# Changes to a minibinder for a DUF2829 domain-containing protein

The starting design is a helical minibinder of 91 residues, directed at a DUF2829 domain-containing protein from Burkholderiaceae. Its helix 2 lies against the target's strands, its helix 3 runs past strand, loop and helix residues, and a loop and helix 6 add further contacts. All structures and binding effects described here are computed, and none was measured in an experiment.

Target sequence: MPAVTFSSALDALKRGQRVARRGWNGAGQFVYFVPAASYPAQTGAAKAHFGEGSMVPYEAYLAIKRADDTVCVFVPGMDSILADDWLIVE

Starting design: GGAEIERLVAELTPFRRHLLAPALFAVASGQPNAELHVRVPANALPSPESKRLFLEVVRSRAAMRRLAEEMARRYRDVRDFIAHVLRALDQ

Predicted starting complex, target first:
Amino acid sequence: MPAVTFSSALDALKRGQRVARRGWNGAGQFVYFVPAASYPAQTGAAKAHFGEGSMVPYEAYLAIKRADDTVCVFVPGMDSILADDWLIVE
Amino acid sequence: GGAEIERLVAELTPFRRHLLAPALFAVASGQPNAELHVRVPANALPSPESKRLFLEVVRSRAAMRRLAEEMARRYRDVRDFIAHVLRALDQ
Repeated sequence: MPAVTFSSALDALKRGQRVARRGWNGAGQFVYFVPAASYPAQTGAAKAHFGEGSMVPYEAYLAIKRADDTVCVFVPGMDSILADDWLIVE
Repeated sequence: GGAEIERLVAELTPFRRHLLAPALFAVASGQPNAELHVRVPANALPSPESKRLFLEVVRSRAAMRRLAEEMARRYRDVRDFIAHVLRALDQ
């Protein structure tokens, strides 16, 4: 697969494609874009602030799905931002 | 129909359900950029056939209701969230 820059990977993410670093070696780990949206409050803190069943306006963010199927917010360091080994998974 | 939706739902891993349920809510509740909300979930489905079906389903409120109902019937972990989807579809 052709490798791309993070700039290209970010464009792909915003189009709804998934991206991974070559060094993650196909372990089922990838980054994806979560668009901004409003959802009902789910956590105790959100319910306390917004009210039970109230809509919470979430801003867009990047998520990483790890090999063990857990999900975390993806916060790229400069090494990831400057990397040229990004792959567009689809 | 109904058999195709059952097959689609049967192949939903916990991660796929995590992606599909919020996408259904976004479409059902009329949030802007509906096509973007469905693109990642659609791309996470295991076959081109499942992707095409999901994209077709989200264009019909009746089909979305059937999909949401089948997800809630089959998977306990999304049941409470899907109730929000169904209420949004009633609007």

Each mutant is made from, and compared with, the working design, meaning the best so far. Changes always refer to binder residues.

## F15K

Q: What happens when helix 2 takes F15K?

A: The predicted loss is large. Binder Phe15 nestles among the target's Phe30, Tyr32, Lys65 and Val71, and the mutant has no reliable binding position. Lysine probably suits this largely nonpolar patch poorly, and it brings positive charge near target Lys65.

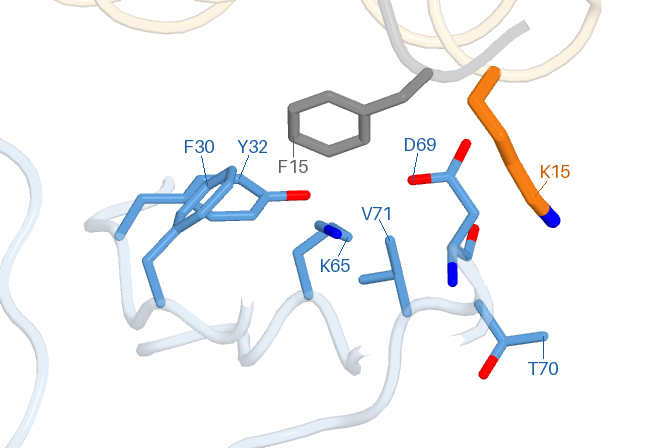
F15K near target Phe30, Tyr32, Lys65 and Val71, with the old side chain gray, the new one orange and target residues blue. In every panel, a dashed line is a polar contact in that particular model; a bond that most other predictions lack is treated as absent in the text.

## F25E

Q: How does F25E, further along helix 2, fare?

A: It is predicted to be very harmful. Binder Phe25 rests against the target's Tyr39, Pro40 and Met55, whereas the mutant cannot be placed with confidence. A carboxylate would likely give up water here with little in return.

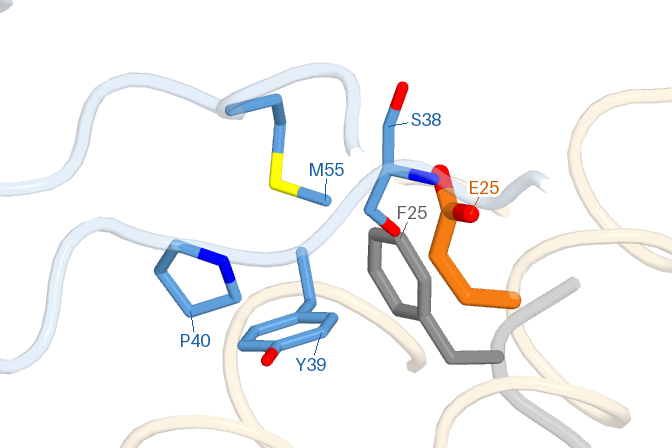
F25E beside target Tyr39, Pro40 and Met55.

## R39Y

Q: What does R39Y do in helix 3?

A: The mutant underperforms in silico. Binder Arg39 hydrogen-bonds to the backbone of target Arg15 and touches target Gly16. With tyrosine the docking is uncertain, perhaps because a stiff ring cannot present a donor as flexible arginine does.

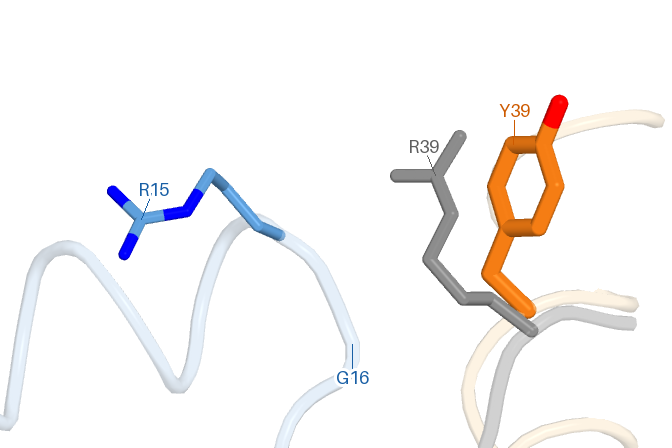
R39Y beside target Arg15 and Gly16.

## Q31N

Q: How does the loop change Q31N compare?

A: It brings a large predicted loss. Binder Gln31 touches target Ala37 and hydrogen-bonds to the backbone of target Ser38, and no dependable pose emerges with asparagine. The amide remains, but one carbon shorter it may fail to reach.

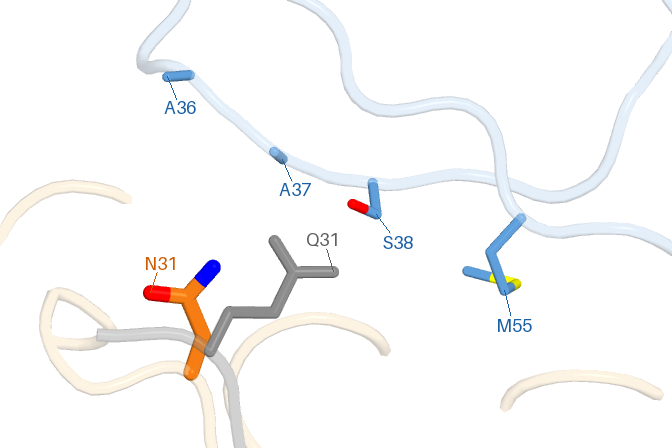
Q31N near target Ala37 and Ser38.

## Q31L

Q: What about Q31L at the same position?

A: Leucine is predicted to be very harmful, and the mutant's placement is unresolved. Its side chain might cover target Ala37, but it cannot replace glutamine's hydrogen bond to target Ser38.

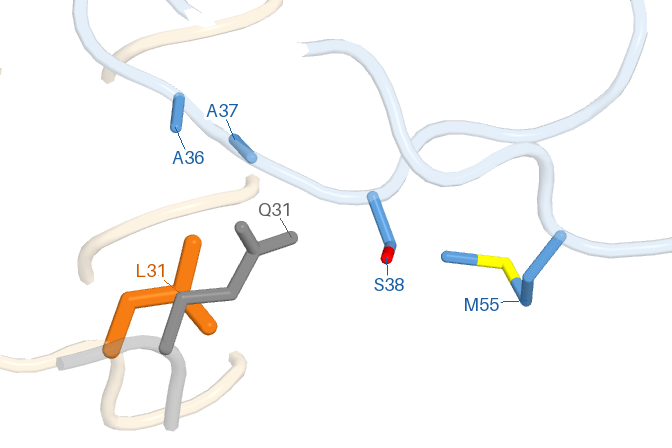
Q31L near target Ala37 and Ser38.

## Q31I

Q: And Q31I?

A: This mutant underperforms badly in silico, again without a trustworthy pose. Isoleucine also has no polar group to offer target Ser38. Together, the three replacements suggest that the position needs both glutamine's reach and its amide.

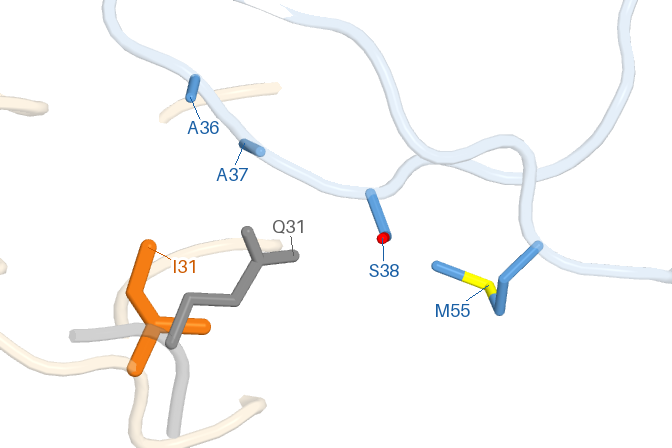
Q31I near target Ala37 and Ser38.

## F81W

Q: What follows from F81W in helix 6?

A: The result is a predicted loss. Binder Phe81 leans on target Tyr39, while the tryptophan mutant has no well-defined binding position. The fit may depend on ring size and shape as well as aromatic character.

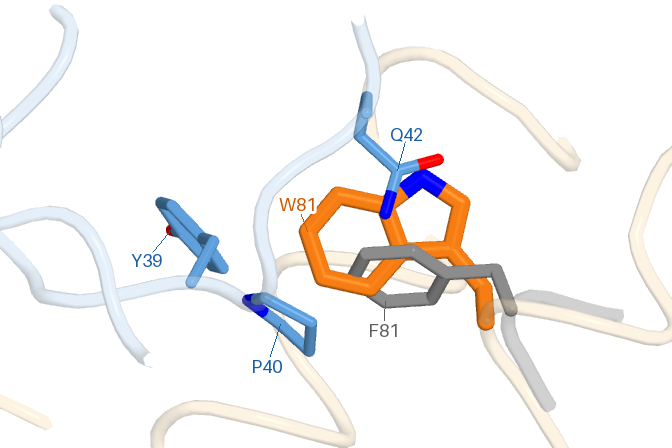
F81W, laid onto the earlier design's pose, near target Tyr39, Pro40 and Gln42.

## A21L, P22I, Q31D and R59K

Q: How do A21L, P22I, Q31D and R59K fare together?

A: The set is predicted to be very harmful. Binder Pro22 in helix 2 touches target Tyr39, and binder Gln31 bonds to target Ser38. Binder Ala21 (helix 2) and Arg59 (helix 4) make no lasting contact. The mutant cannot be docked reliably. Earlier results make Q31D a suspect, but no change is isolated.

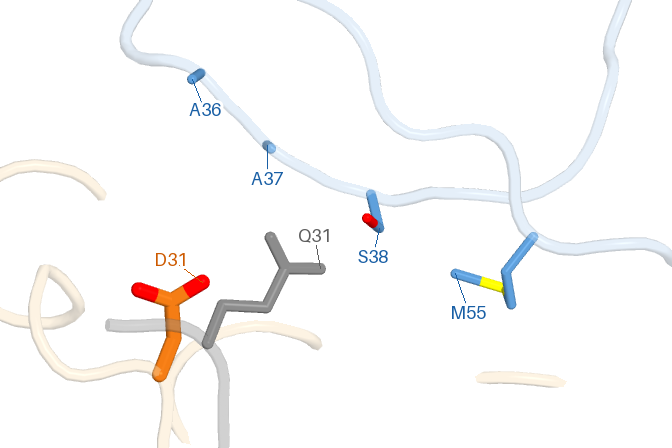
Q31D near target Ala37 and Ser38.

## D80E

Q: What is the effect of D80E in helix 6?

A: It is predicted to be helpful. Binder Asp80 has no steady partner on the target, whereas Glu80 forms a salt bridge with target Lys47. The extra carbon probably brings the charge within reach. Although binder His37 loses contact with target Ala37, this mutant becomes the working design.

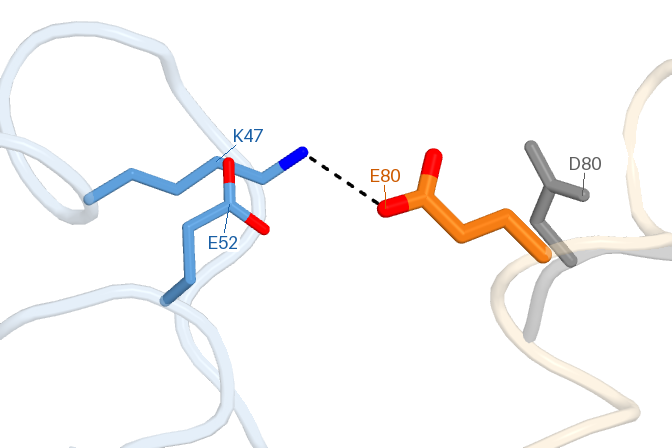
D80E near target Lys47 and Glu52.

## A62R

Q: How does helix 5 respond to A62R?

A: The mutant underperforms in silico and is set aside. Neither alanine nor arginine engages the target steadily here, so the contacts do not explain the loss.

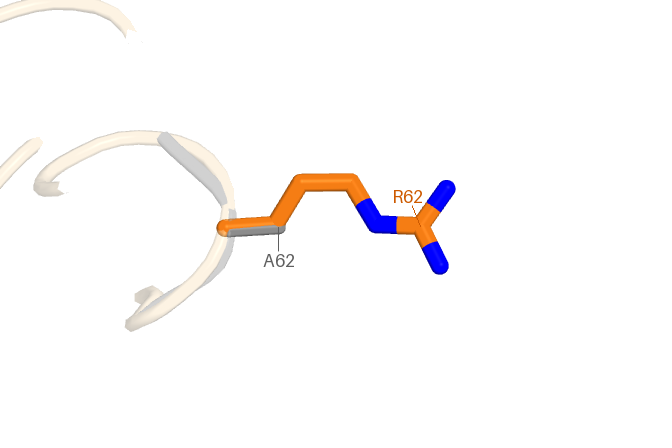
A62R, with no target residue close enough to be drawn.

## P22R, Q31D, A44N and H84Q

Q: What comes of combining P22R, Q31D, A44N and H84Q?

A: A large predicted loss follows. Besides altering binder Pro22 and Gln31, the set replaces binder Ala44 (helix 3), which grazes target Arg18, and binder His84 (helix 6), which rests on target Pro40. The mutant's pose is uncertain. Several contacts are disturbed at once, so no single change can be blamed.

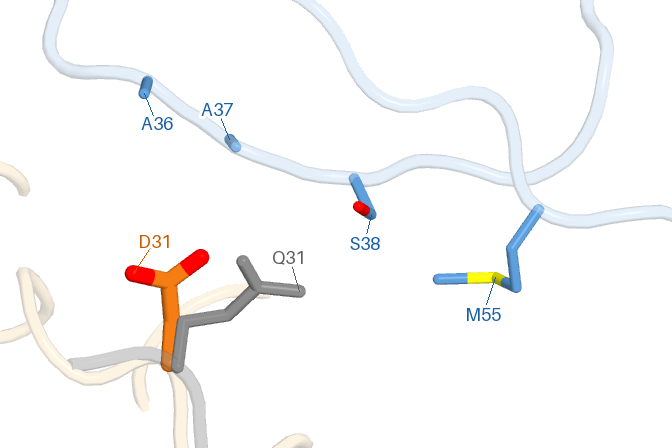
Q31D near target Ala37 and Ser38.

## E80Y

Q: What does E80Y do in helix 6?

A: Tyrosine is predicted to be harmful. It lies against target Gln42 but gives up the salt bridge to target Lys47. Since glutamate beats both aspartate and tyrosine, charge and reach together seem to matter. Binder Glu80 stays.

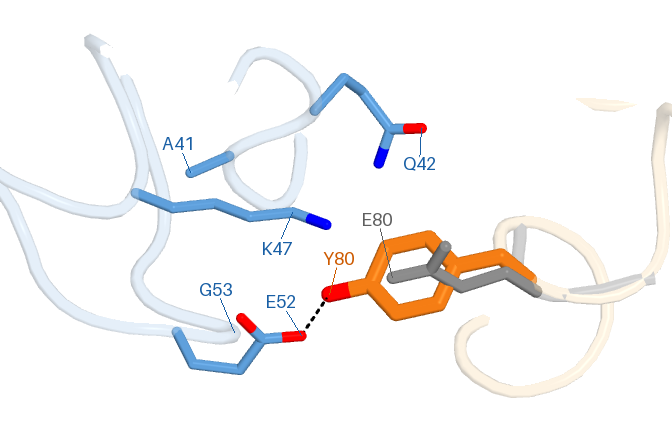
E80Y near target Gln42, Lys47 and Glu52.

## F15I

Q: How does F15I fare in helix 2?

A: It underperforms severely in silico, and no reliable complex emerges. Isoleucine is nonpolar, but its branched shape probably cannot reproduce the flat ring's fit against target Phe30, Tyr32, Lys65 and Val71.

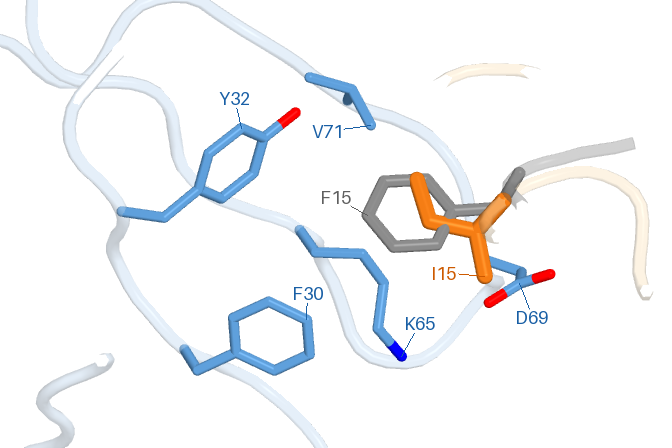
F15I near target Phe30, Tyr32, Lys65 and Val71.

## L36D

Q: What happens with L36D in helix 3?

A: The predicted loss is large. Binder Leu36 sits against the target's Arg15, Phe33 and Pro35, while the mutant's position is unresolved. Despite the nearby arginine, this spot appears to need a nonpolar surface that short, charged aspartate lacks.

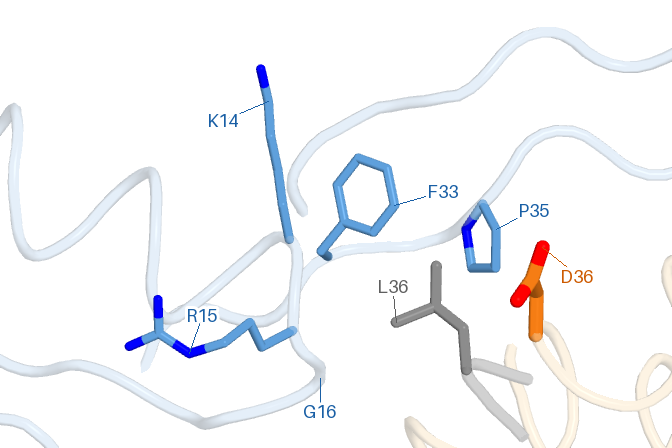
L36D near target Arg15, Phe33 and Pro35.

## F81N

Q: How does F81N compare in helix 6?

A: It is predicted to be harmful. In the working design, binder Phe81 contacts target Tyr39 and Gln42, and asparagine only brushes them. With both a larger ring and a smaller polar group losing, phenylalanine seems well matched to the space.

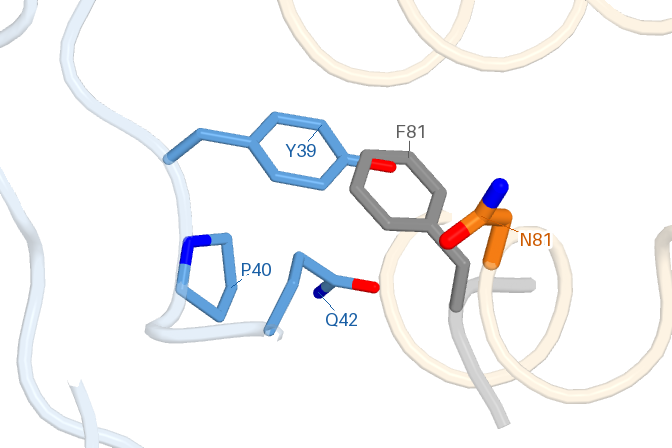
F81N near target Tyr39, Pro40 and Gln42.

## F25E with Glu80 present

Q: What does F25E do now that the binder carries Glu80?

A: Once more it brings a large predicted loss, and the docking is unreliable. The added salt bridge apparently cannot make up for removing the ring from target Tyr39, Pro40 and Met55.

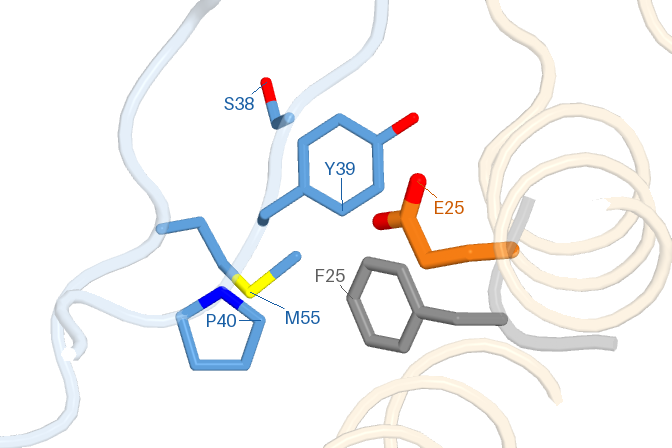
F25E beside target Tyr39, Pro40 and Met55.

## F15V

Q: What is the result of F15V in helix 2?

A: The mutant underperforms in silico, though less severely than F15K or F15I. Valine touches target Lys65 and Asp69 but loses target Phe30, Tyr32 and Val71. Binder Phe81 also parts from target Gln42. The missing ring plausibly accounts for the loss, but the contacts leave unexplained why valine does better than isoleucine.

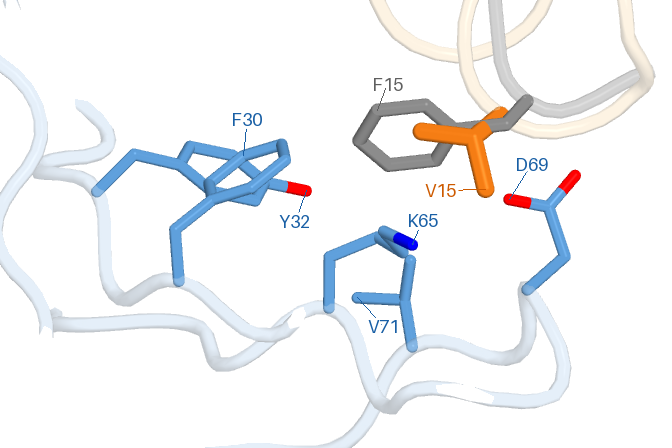
F15V near target Phe30, Tyr32, Lys65, Asp69 and Val71.

## L8F

Q: What does L8F do in helix 1?

A: It gives a predicted gain and joins the working design. Neither side chain holds a contact with the target. Elsewhere, binder His37 regains target Ala37, while binder Arg39 loses target Gly16 and binder Val40 loses target Tyr32. These shifts do not clearly explain the gain, which might arise from packing within the binder.

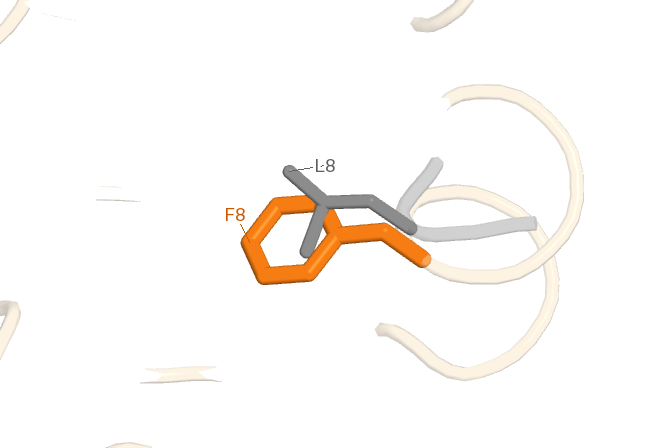
L8F, with no target residue close enough to be drawn.

## A3P, H37M, P41T and R59K

Q: How do A3P, H37M, P41T and R59K fare together?

A: The mutant outperforms the working design in silico, and all four changes are kept. In helix 3, binder His37 touches target Pro35 and Ala37 and hydrogen-bonds to the backbone of target Ala36. Met37 instead lies against target Pro35 and Tyr39, surfaces that plausibly suit its flexible, nonpolar chain. The binder's loop residue Asn33 now meets target Pro35 and takes over the bond to target Ala36. Binder positions 3 (helix 1), 41 (helix 3) and 59 (helix 4) have no steady target contact before or after. The gain cannot be assigned to any one change.

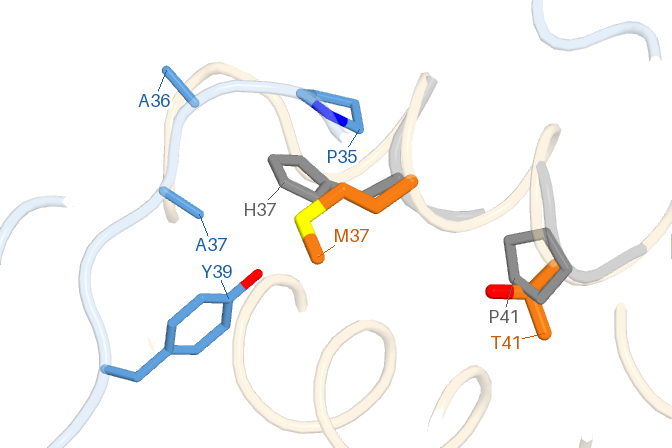
H37M and P41T near target Pro35, Ala36, Ala37 and Tyr39.

## The final design

The best design overall carries A3P, L8F, H37M, P41T, R59K and D80E. It far outperforms the starting design in silico, and its interface is predicted with confidence.

Final design: GGPEIERFVAELTPFRRHLLAPALFAVASGQPNAELMVRVTANALPSPESKRLFLEVVKSRAAMRRLAEEMARRYRDVREFIAHVLRALDQ

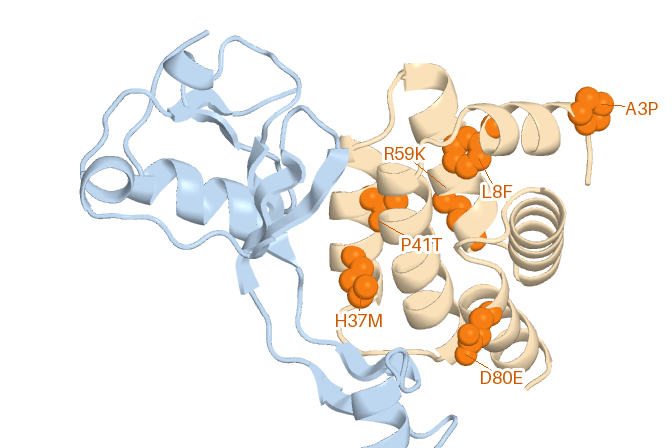
The final complex, with the target pale blue, the binder pale orange and the side chains that differ from the start as orange spheres.

## What this target wants from a binder

The predictions favor nonpolar side chains of the right shape at the main patches. Binder Phe15 covers target Phe30, Tyr32, Lys65 and Val71, with binder Leu19 also on target Tyr32. Binder Phe25 covers target Tyr39, Pro40 and Met55, and binder Leu36 fits target Arg15, Phe33 and Pro35. Binder Pro22, Met37, Phe81 and His84 gather around target Tyr39 and Pro40, though of these only Phe81 is tested alone.

The predictions also favor polar groups that reach their partners. Binder Gln31 bonds to the backbone of target Ser38, and binder Arg39 to that of target Arg15. Binder Asn33 and Asn43, neither of them varied, add bonds to the backbones of target Ala36 and Gly16. At binder position 80, glutamate is the preferred partner for target Lys47, even with the like-charged target Glu52 nearby.

The changes to avoid, by these predictions, are charges at binder positions 15, 25 and 36, branched side chains in place of Phe15, shorter or nonpolar replacements for Gln31, tyrosine at 39 or 80, and tryptophan or asparagine at 81. Positions away from the interface also deserve care, since the predictions favor phenylalanine over leucine at binder position 8 and alanine over arginine at 62.